The target was actinodefensin-associated protein B from an unclassified Streptomyces, possibly a single domain of it.

Target sequence: MTTTPSTTPPPLPQLPPPGTPLRLGERVTLTPLPFGGAVLAAGSSLAVSDCGERDAEILGRLLGVGVPPPEAGAPVARFTAQLIAAGWLVPDRSS

Starting minibinder: SEEEKKAYEQALKELKNLLSEKFYSPEQQKKAIKMFAEIAKKNGLSAEHAAQLLGILDKLFEEYRKAN

Predicted complex (target, then binder):
Amino acid sequence: MTTTPSTTPPPLPQLPPPGTPLRLGERVTLTPLPFGGAVLAAGSSLAVSDCGERDAEILGRLLGVGVPPPEAGAPVARFTAQLIAAGWLVPDRSS
Amino acid sequence: SEEEKKAYEQALKELKNLLSEKFYSPEQQKKAIKMFAEIAKKNGLSAEHAAQLLGILDKLFEEYRKAN
């Protein structure tokens, strides 16, 4: 069996198409903080995560515009994927 | 102000540390609320900031109870 160079880090998780609406996950609360940043709180798991000012700005854009285009760059794409994977954000699929 | 910002950030940090504990029962959650009230007083939070952080904690527990 020939070993291919598949030991590279996997690519970022595939995101929904750019512009796909995103919403907060079930029982997730987002609270902006008075000195910048925000807090995400998930009642289902008693989990809390604080976001710095930059991350909070990105989060606001995600909730306003949806999945970022590739031009936003890998750090933004990775952050978005992490939020979705952890259940902080979910794709808002209309039926 | 820088003083208010530092107090708020410290209180938020302590709130996160508090939540690393397991507060699954209503009684434990009442205790956590009281513990946070003392954190807010210790850090000199304004009433407005204390109420905001307390509201986050209270909402978190409320949502947990609805889910469980």
């Amino acid at each position: 069996m020939t070993t291919t160079p598949s030991t590279t880090p996997p690519p970022l998780p595939q995101l929904p198409p750019p512009g796909t609406p995103l919403r907060l996950g079930e029982r997730v609360t987002l609270t902006p903080l008075p000195f910048g940043g925000a807090v995400l709180a998930a009642g289902s798991s008693l989990a809390v995560s604080d976001c710095g000012e930059r991350d909070a700005e990105i989060l606001g854009r995600l909730l306003g515009v949806g999945v970022p285009p590739p031009e936003a760059g890998a750090p933004v794409a990775r952050f978005t994927a992490q939020l979705i994977a952890a259940g902080w954000l979910v794709p808002d699929r209309s039926s | 102000s820088e003083e208010e910002k530092k107090a708020y950030e410290q209180a938020l940090k302590e709130l996160k540390n508090l939540l690393s504990e397991k507060f699954y029962s209503p009684e434990q959650q009442k205790k956590a609320i009281k513990m946070f009230a003392e954190i807010a007083k210790k850090n000199g939070l304004s009433a407005e900031h204390a109420a905001q952080l307390l509201g986050i904690l209270d909402k978190l527990f409320e949502e947990y109870r609805k889910a469980n």

All structures and outcomes described here were predicted by a model, and none was measured experimentally.

## Mutant 1

The binder mutations S1->Y, Q52->N and K59->G came out behind in the prediction. Q52, in helix 3, had hydrogen-bonded to the backbone of target P32 and rested on P34; the shorter asparagine only grazed that stretch. Y1 settled against target F35, but binder E63 stopped packing on target R27. The starting design remained the template, the best design so far and the parent of the next mutant.

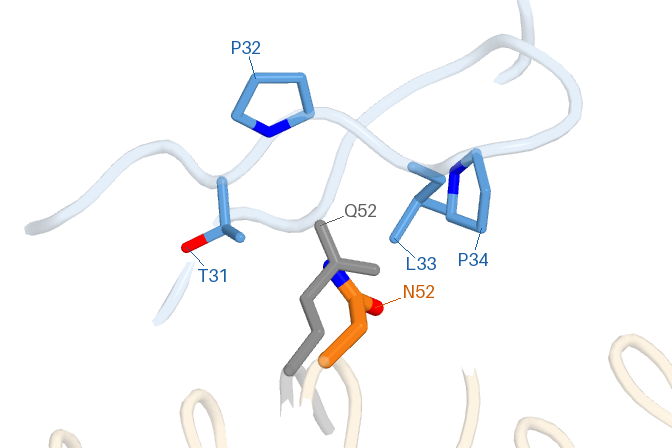
Q52->N beside target T31, P32, L33 and P34, with the old side chain gray, the new one orange and the target's residues blue. Dashes in these pictures mark polar contacts in a single prediction; the text goes by what most predictions agree on, which may be fewer bonds.

## Mutant 2

I56->S, A67->E and N68->T were predicted to diminish binding greatly, and the mutant could not be placed reliably on the target. In helix 3, I56 had lain against target T31, and A67 against target S44. Serine may have offered too little nonpolar surface, or glutamate too much bulk and charge.

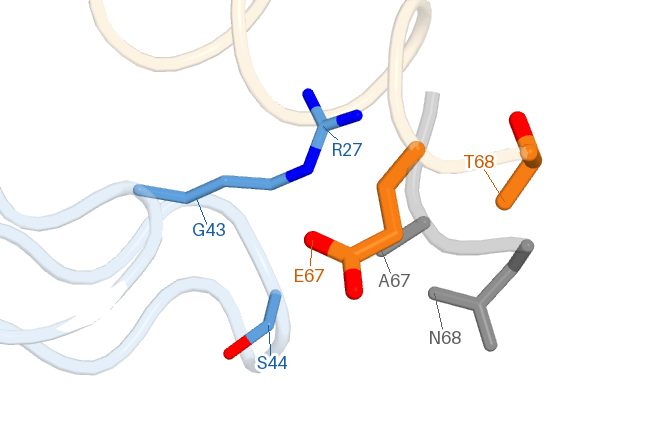
A67->E and N68->T with target R27, G43 and S44.

## Mutant 3

With E4->G, K5->G and Y64->Q, the design was far inferior by the score, and its position on the target was uncertain. K5 had leaned on target F35, and Y64 had covered target G43 and L46. Adjacent glycines removed the side chains near F35 and may also have frayed helix 1.

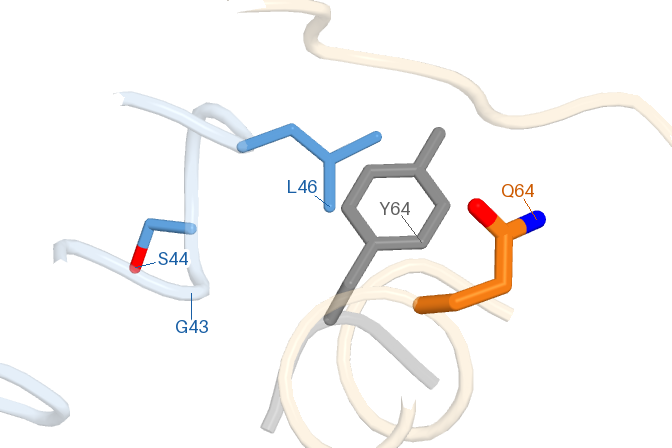
Y64->Q, laid onto the template's pose, with target G43, S44 and L46.

## Mutant 4

K5->I, E9->Y and Y24->R were predicted to boost binding. In helix 1, I5 kept the contact with target F35. Where E9 had found no steady partner, Y9 lay against target L33 and F35 and hydrogen-bonded to the backbone of G36, plausibly suiting a nonpolar patch with a polar edge.

In the following loop, R24 largely gave up the tyrosine's contact with target L46, but binder K22 now packed there and bonded to its backbone. No mutation could be credited alone; all three entered the template.

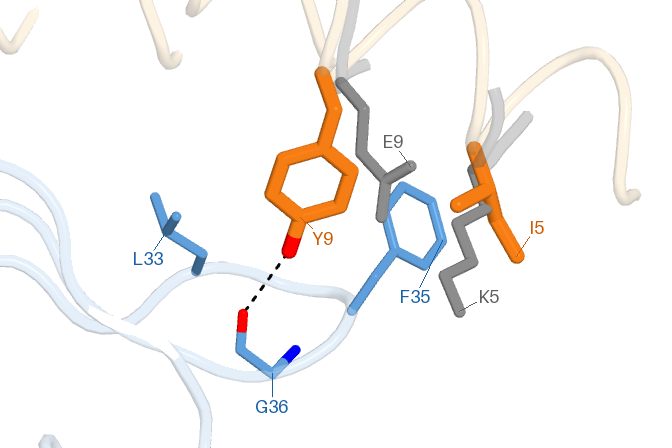
E9->Y and K5->I with target L33, F35 and G36.

## Mutant 5

The mutant carrying Y8->D, Q52->L and Y64->V was expected to be a much weaker binder, and no dependable complex emerged. Y8, in helix 1, had spanned target L33, P34 and F35, a hydrophobic surface probably ill suited to a small, charged aspartate. The other mutations disturbed contacts with target P34, G43 and L46.

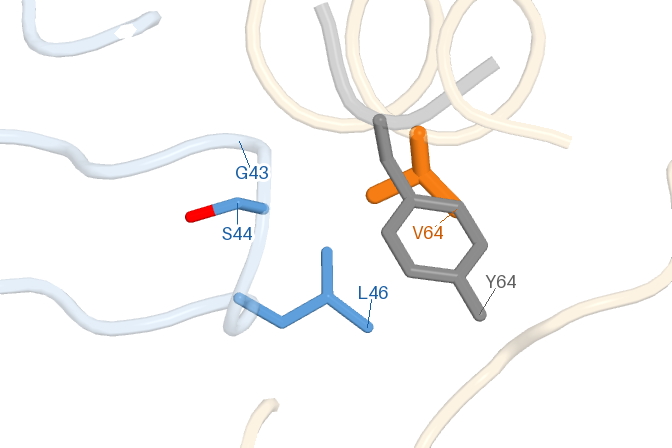
Y64->V with target G43, S44 and L46.

## Mutant 6

E4->H, S20->A, E48->K and Y64->N together came out ahead in the prediction and became the template. N64 preserved the tyrosine's contacts with target G43 and L46 and added a hydrogen bond to the G43 backbone. Its short amide may have fitted this loop in a way that glutamine and valine had not, although all were tested alongside other mutations. H4, like E4, only brushed target F35, and binder positions 20 and 48 had no steady contact before or after.

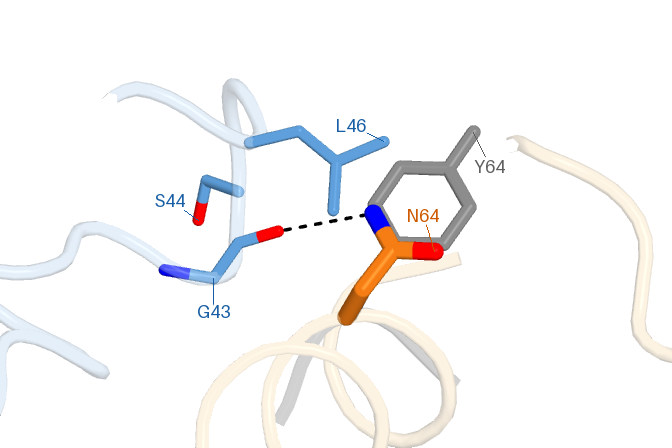
Y64->N with target G43, S44 and L46.

## Mutant 7

Y9->I, L12->H and Q52->L proved inferior by the score. Isoleucine lost both the tyrosine's packing and its hydrogen bond to target G36. In helix 1, L12 had sat against target V39, which the more polar histidine scarcely reached. L52 and binder H49 gained contact with target P34, apparently too little to compensate.

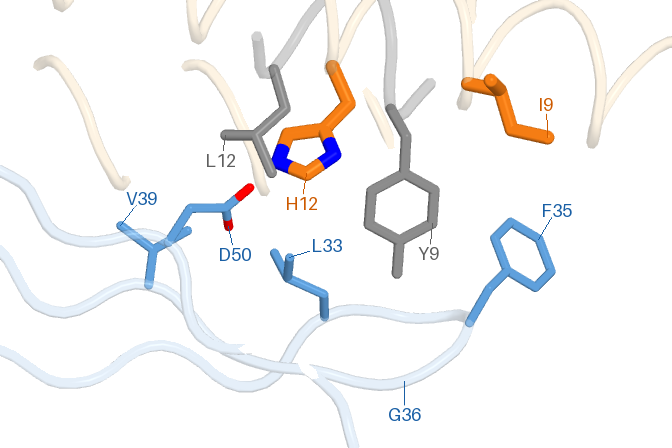
L12->H and Y9->I with target L33, F35, G36, V39 and D50.

## Mutant 8

Combining K16->R, E63->W and K66->Q left the design far behind in the prediction, without a trustworthy placement. K16, in helix 1, had formed a salt bridge with target D50, and E63, in helix 3, another with target R27, which K66 also touched. Arginine kept its position positive, but tryptophan could not supply the negative charge that R27 presumably favored.

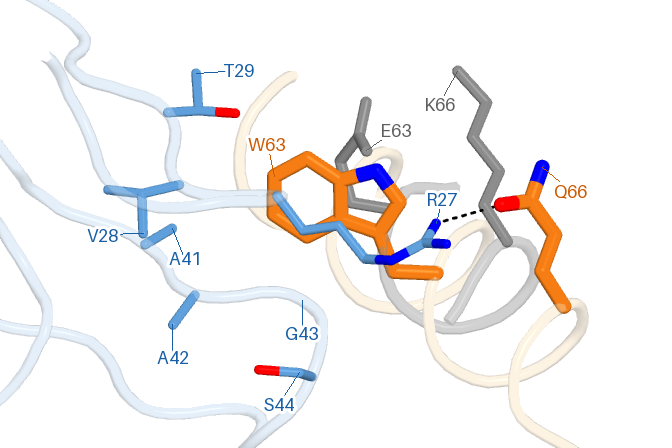
E63->W and K66->Q with target R27, T29 and the A41 to S44 segment.

## Mutant 9

A large loss of binding was predicted for I5->E, Y8->L, L12->A and E63->Q, and the binding mode was unresolved. The helix 1 mutations shrank or charged side chains that had covered target L33, P34, F35 and V39, probably weakening that hydrophobic face. Q63 also removed the charge paired with target R27.

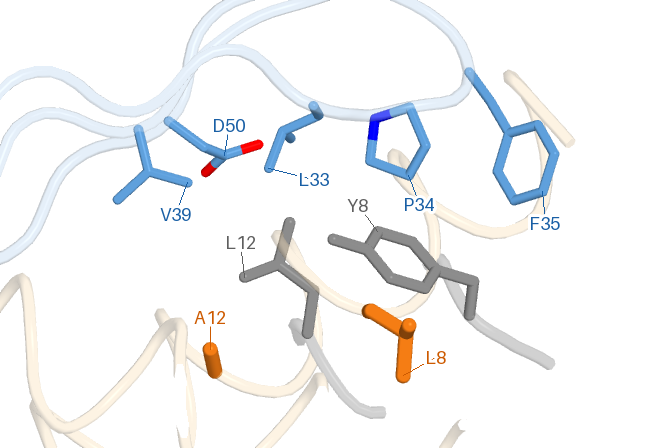
Y8->L and L12->A, laid onto the template's pose, with target L33, P34, F35, V39 and D50.

## Mutant 10

With Y8->F, N17->E and I33->R, the design was expected to be a stronger binder, and it became the template. F8 covered target L33, P34 and F35 as tyrosine had, suggesting that the ring mattered and the hydroxyl was dispensable. Binder L12 gained contact with target D50. Binder positions 17 and 33, in helices 1 and 2, had no steady target partner before or after, so the contacts did not fully explain the gain.

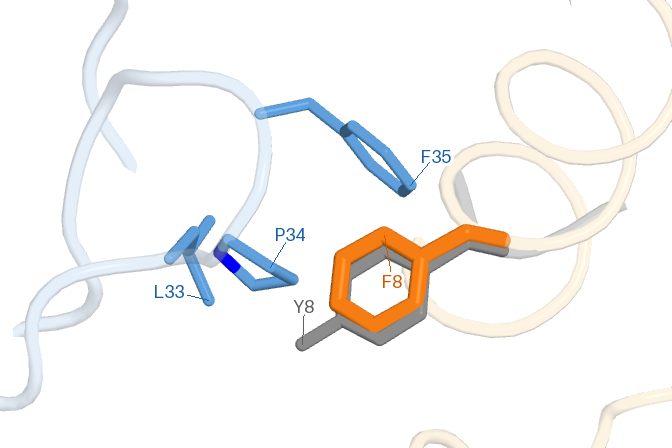
Y8->F with target L33, P34 and F35.

## Mutant 11

By the score, Q52->E, L60->F and F61->W were markedly inferior, and no convincing arrangement was found. In helix 3, L60 had nestled among target A41, L46 and V48, with F61 also against L46. Larger side chains may have crowded this site, while E52 introduced a charge where glutamine had met the nonpolar target P34.

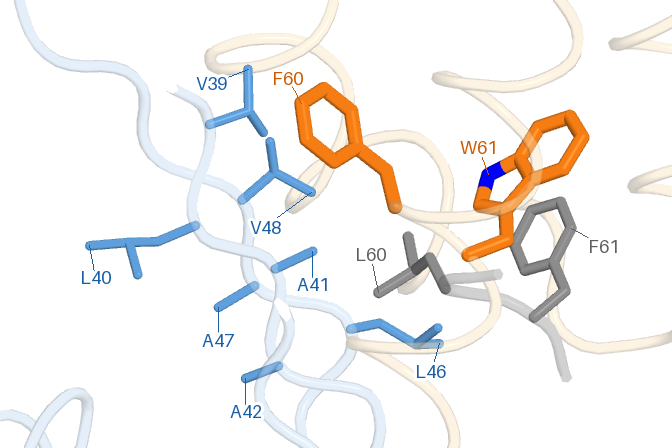
L60->F and F61->W, laid onto the template's pose, with target V39, A41, L46 and V48.

## Mutant 12

K59->R, L60->M and E63->K were predicted to diminish binding sharply. R59 lost the lysine's contact with target T29, and M60 retained target A41 and L46 but not V48. K63 lay against target R27 and T29, replacing a salt bridge with a probably repulsive pairing of positive charges. Farther along helix 3, K66 and A67 lost their packing on target R27 and S44, respectively.

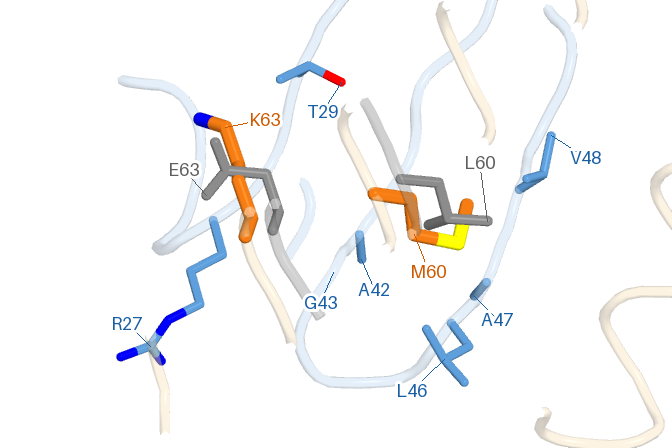
L60->M and E63->K with target R27, T29, L46 and V48.

## Mutant 13

Y9->W, L12->N, L60->V and E63->Q fell far behind in the prediction, with no reliable docking position. Tryptophan lacked the hydroxyl that had probably linked Y9 to target G36. N12 was polar where leucine had met target V39, V60 offered less reach toward target A41, L46 and V48, and Q63 could not form the salt bridge with target R27. Any of these could have contributed.

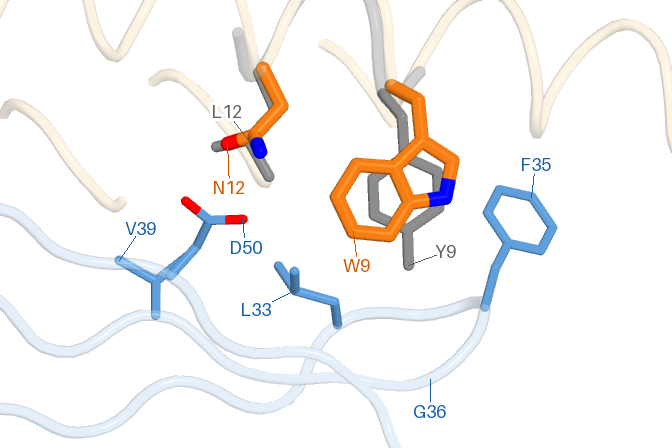
Y9->W and L12->N, laid onto the template's pose, with target L33, F35, G36, V39 and D50.

## Mutant 14

A much weaker binder was expected from I5->L, K16->R and F23->M. L5 still met target F35, and R16 kept the salt bridge with target D50 while its packing moved from D50 to V48. Loop residue M23, like F23, only skimmed target L46.

Elsewhere, binder Y9, K22 and L60 lost packing on target F35, L46 and V48, respectively, while binder H49 and L60 gained target P34 and A42. Conservative mutations may thus have shifted the whole fit, though the contacts did not clearly account for so large a drop.

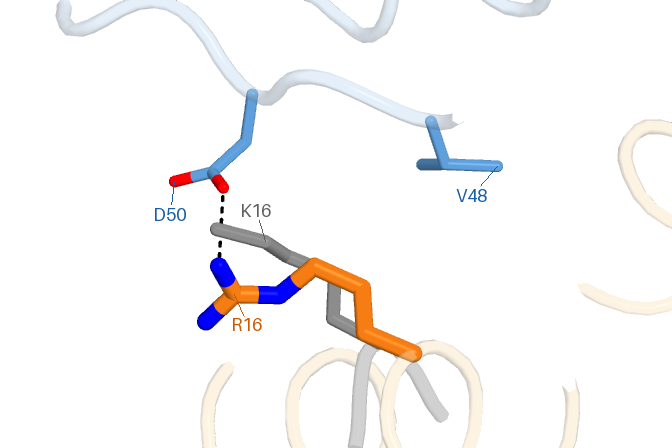
K16->R with target V48 and D50.

## Mutant 15

I5->T, H49->L and I56->M made the design greatly inferior by the score. T5 hardly reached target F35, and L49, in helix 3, exchanged the histidine's contact with F35 for one with P34. M56 retained target T31 and V39. Binder F8 slipped off target P34, and binder Y9 lost its hydrogen bond to target G36. Gains elsewhere, including a bond from binder Q52 to the target P32 backbone, apparently could not offset the looser hold around F35.

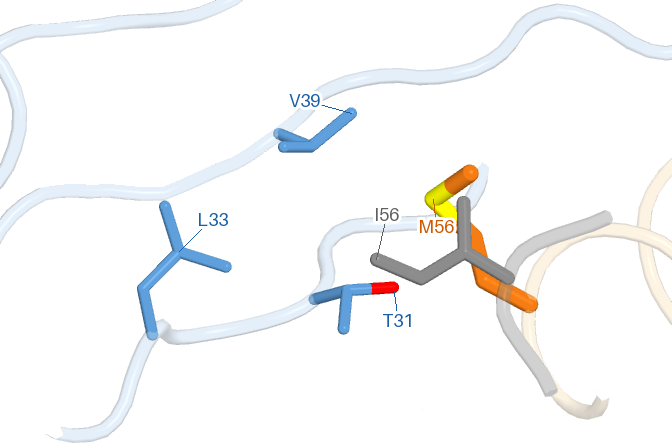
I56->M with target T31, L33 and V39.

## Mutant 16

Binding was predicted to diminish steeply with L12->A, F23->I and A67->G, and the complex could not be modelled with confidence. Alanine was probably too short to replace L12 against target V39 and D50. Glycine removed the methyl group facing target S44, whereas F23 had made only a marginal contact with target L46.

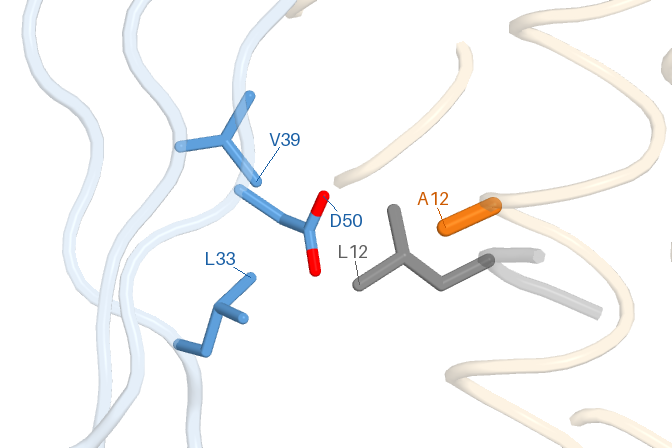
L12->A with target L33, V39 and D50.

## Mutant 17

I5->E, A47->S, L60->A and E63->K came out far behind in the prediction. E5 still touched target F35, and binder position 47 remained without a steady partner. A60 barely reached target A41 and L46, probably leaving the leucine's site underfilled, and K63 again set a positive charge against target R27. Binder K22, K59 and K66 also lost packing, while binder K16 and A67 picked up target V48 and R27.

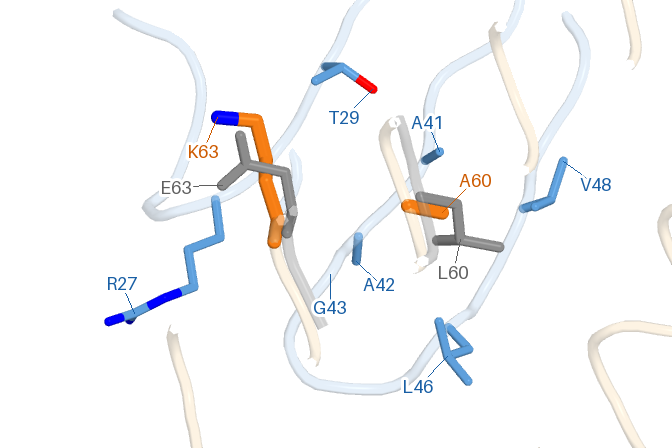
L60->A and E63->K with target R27, T29, A41, L46 and V48.

## The final design

Mutant 10, which also carried the mutations of mutants 4 and 6, was the best overall. It came out far ahead of the starting design in the prediction, with a confidently modelled interface.

Final sequence: SEEHIKAFYQALKELKELLAEKFRSPEQQKKARKMFAEIAKKNGLSAKHAAQLLGILDKLFEENRKAN

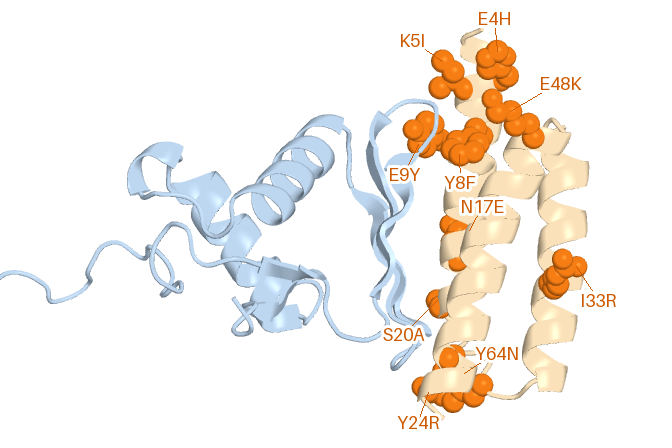
The final complex, with the target pale blue, the binder pale orange and side chains that differ from the start as orange spheres.

Because mutations were always tested in groups, preferences at single positions remained inferences. The predictions favored hydrophobic cover for target L33, P34 and F35 from binder I5, F8 and Y9, flanked by H49 and Q52. They also favored mid-sized aliphatic side chains on the target's strands: binder L12 on V39, I56 on T31 and V39, and L60 among A41, L46 and V48, with F61 alongside.

Polar groups completed the preferred interface. Binder K16 and E63 paired with target D50 and R27, while binder Y9, K22 and N64 hydrogen-bonded to the backbone of target G36, L46 and G43, respectively.

The predictions argued against small or polar replacements at binder positions 8 and 12, larger or smaller residues at 60, and loss or reversal of the negative charge at 63. Even mutants with close substitutes, such as arginine at 16 or methionine at 60, fared poorly, suggesting that side-chain shape mattered as well as chemical class.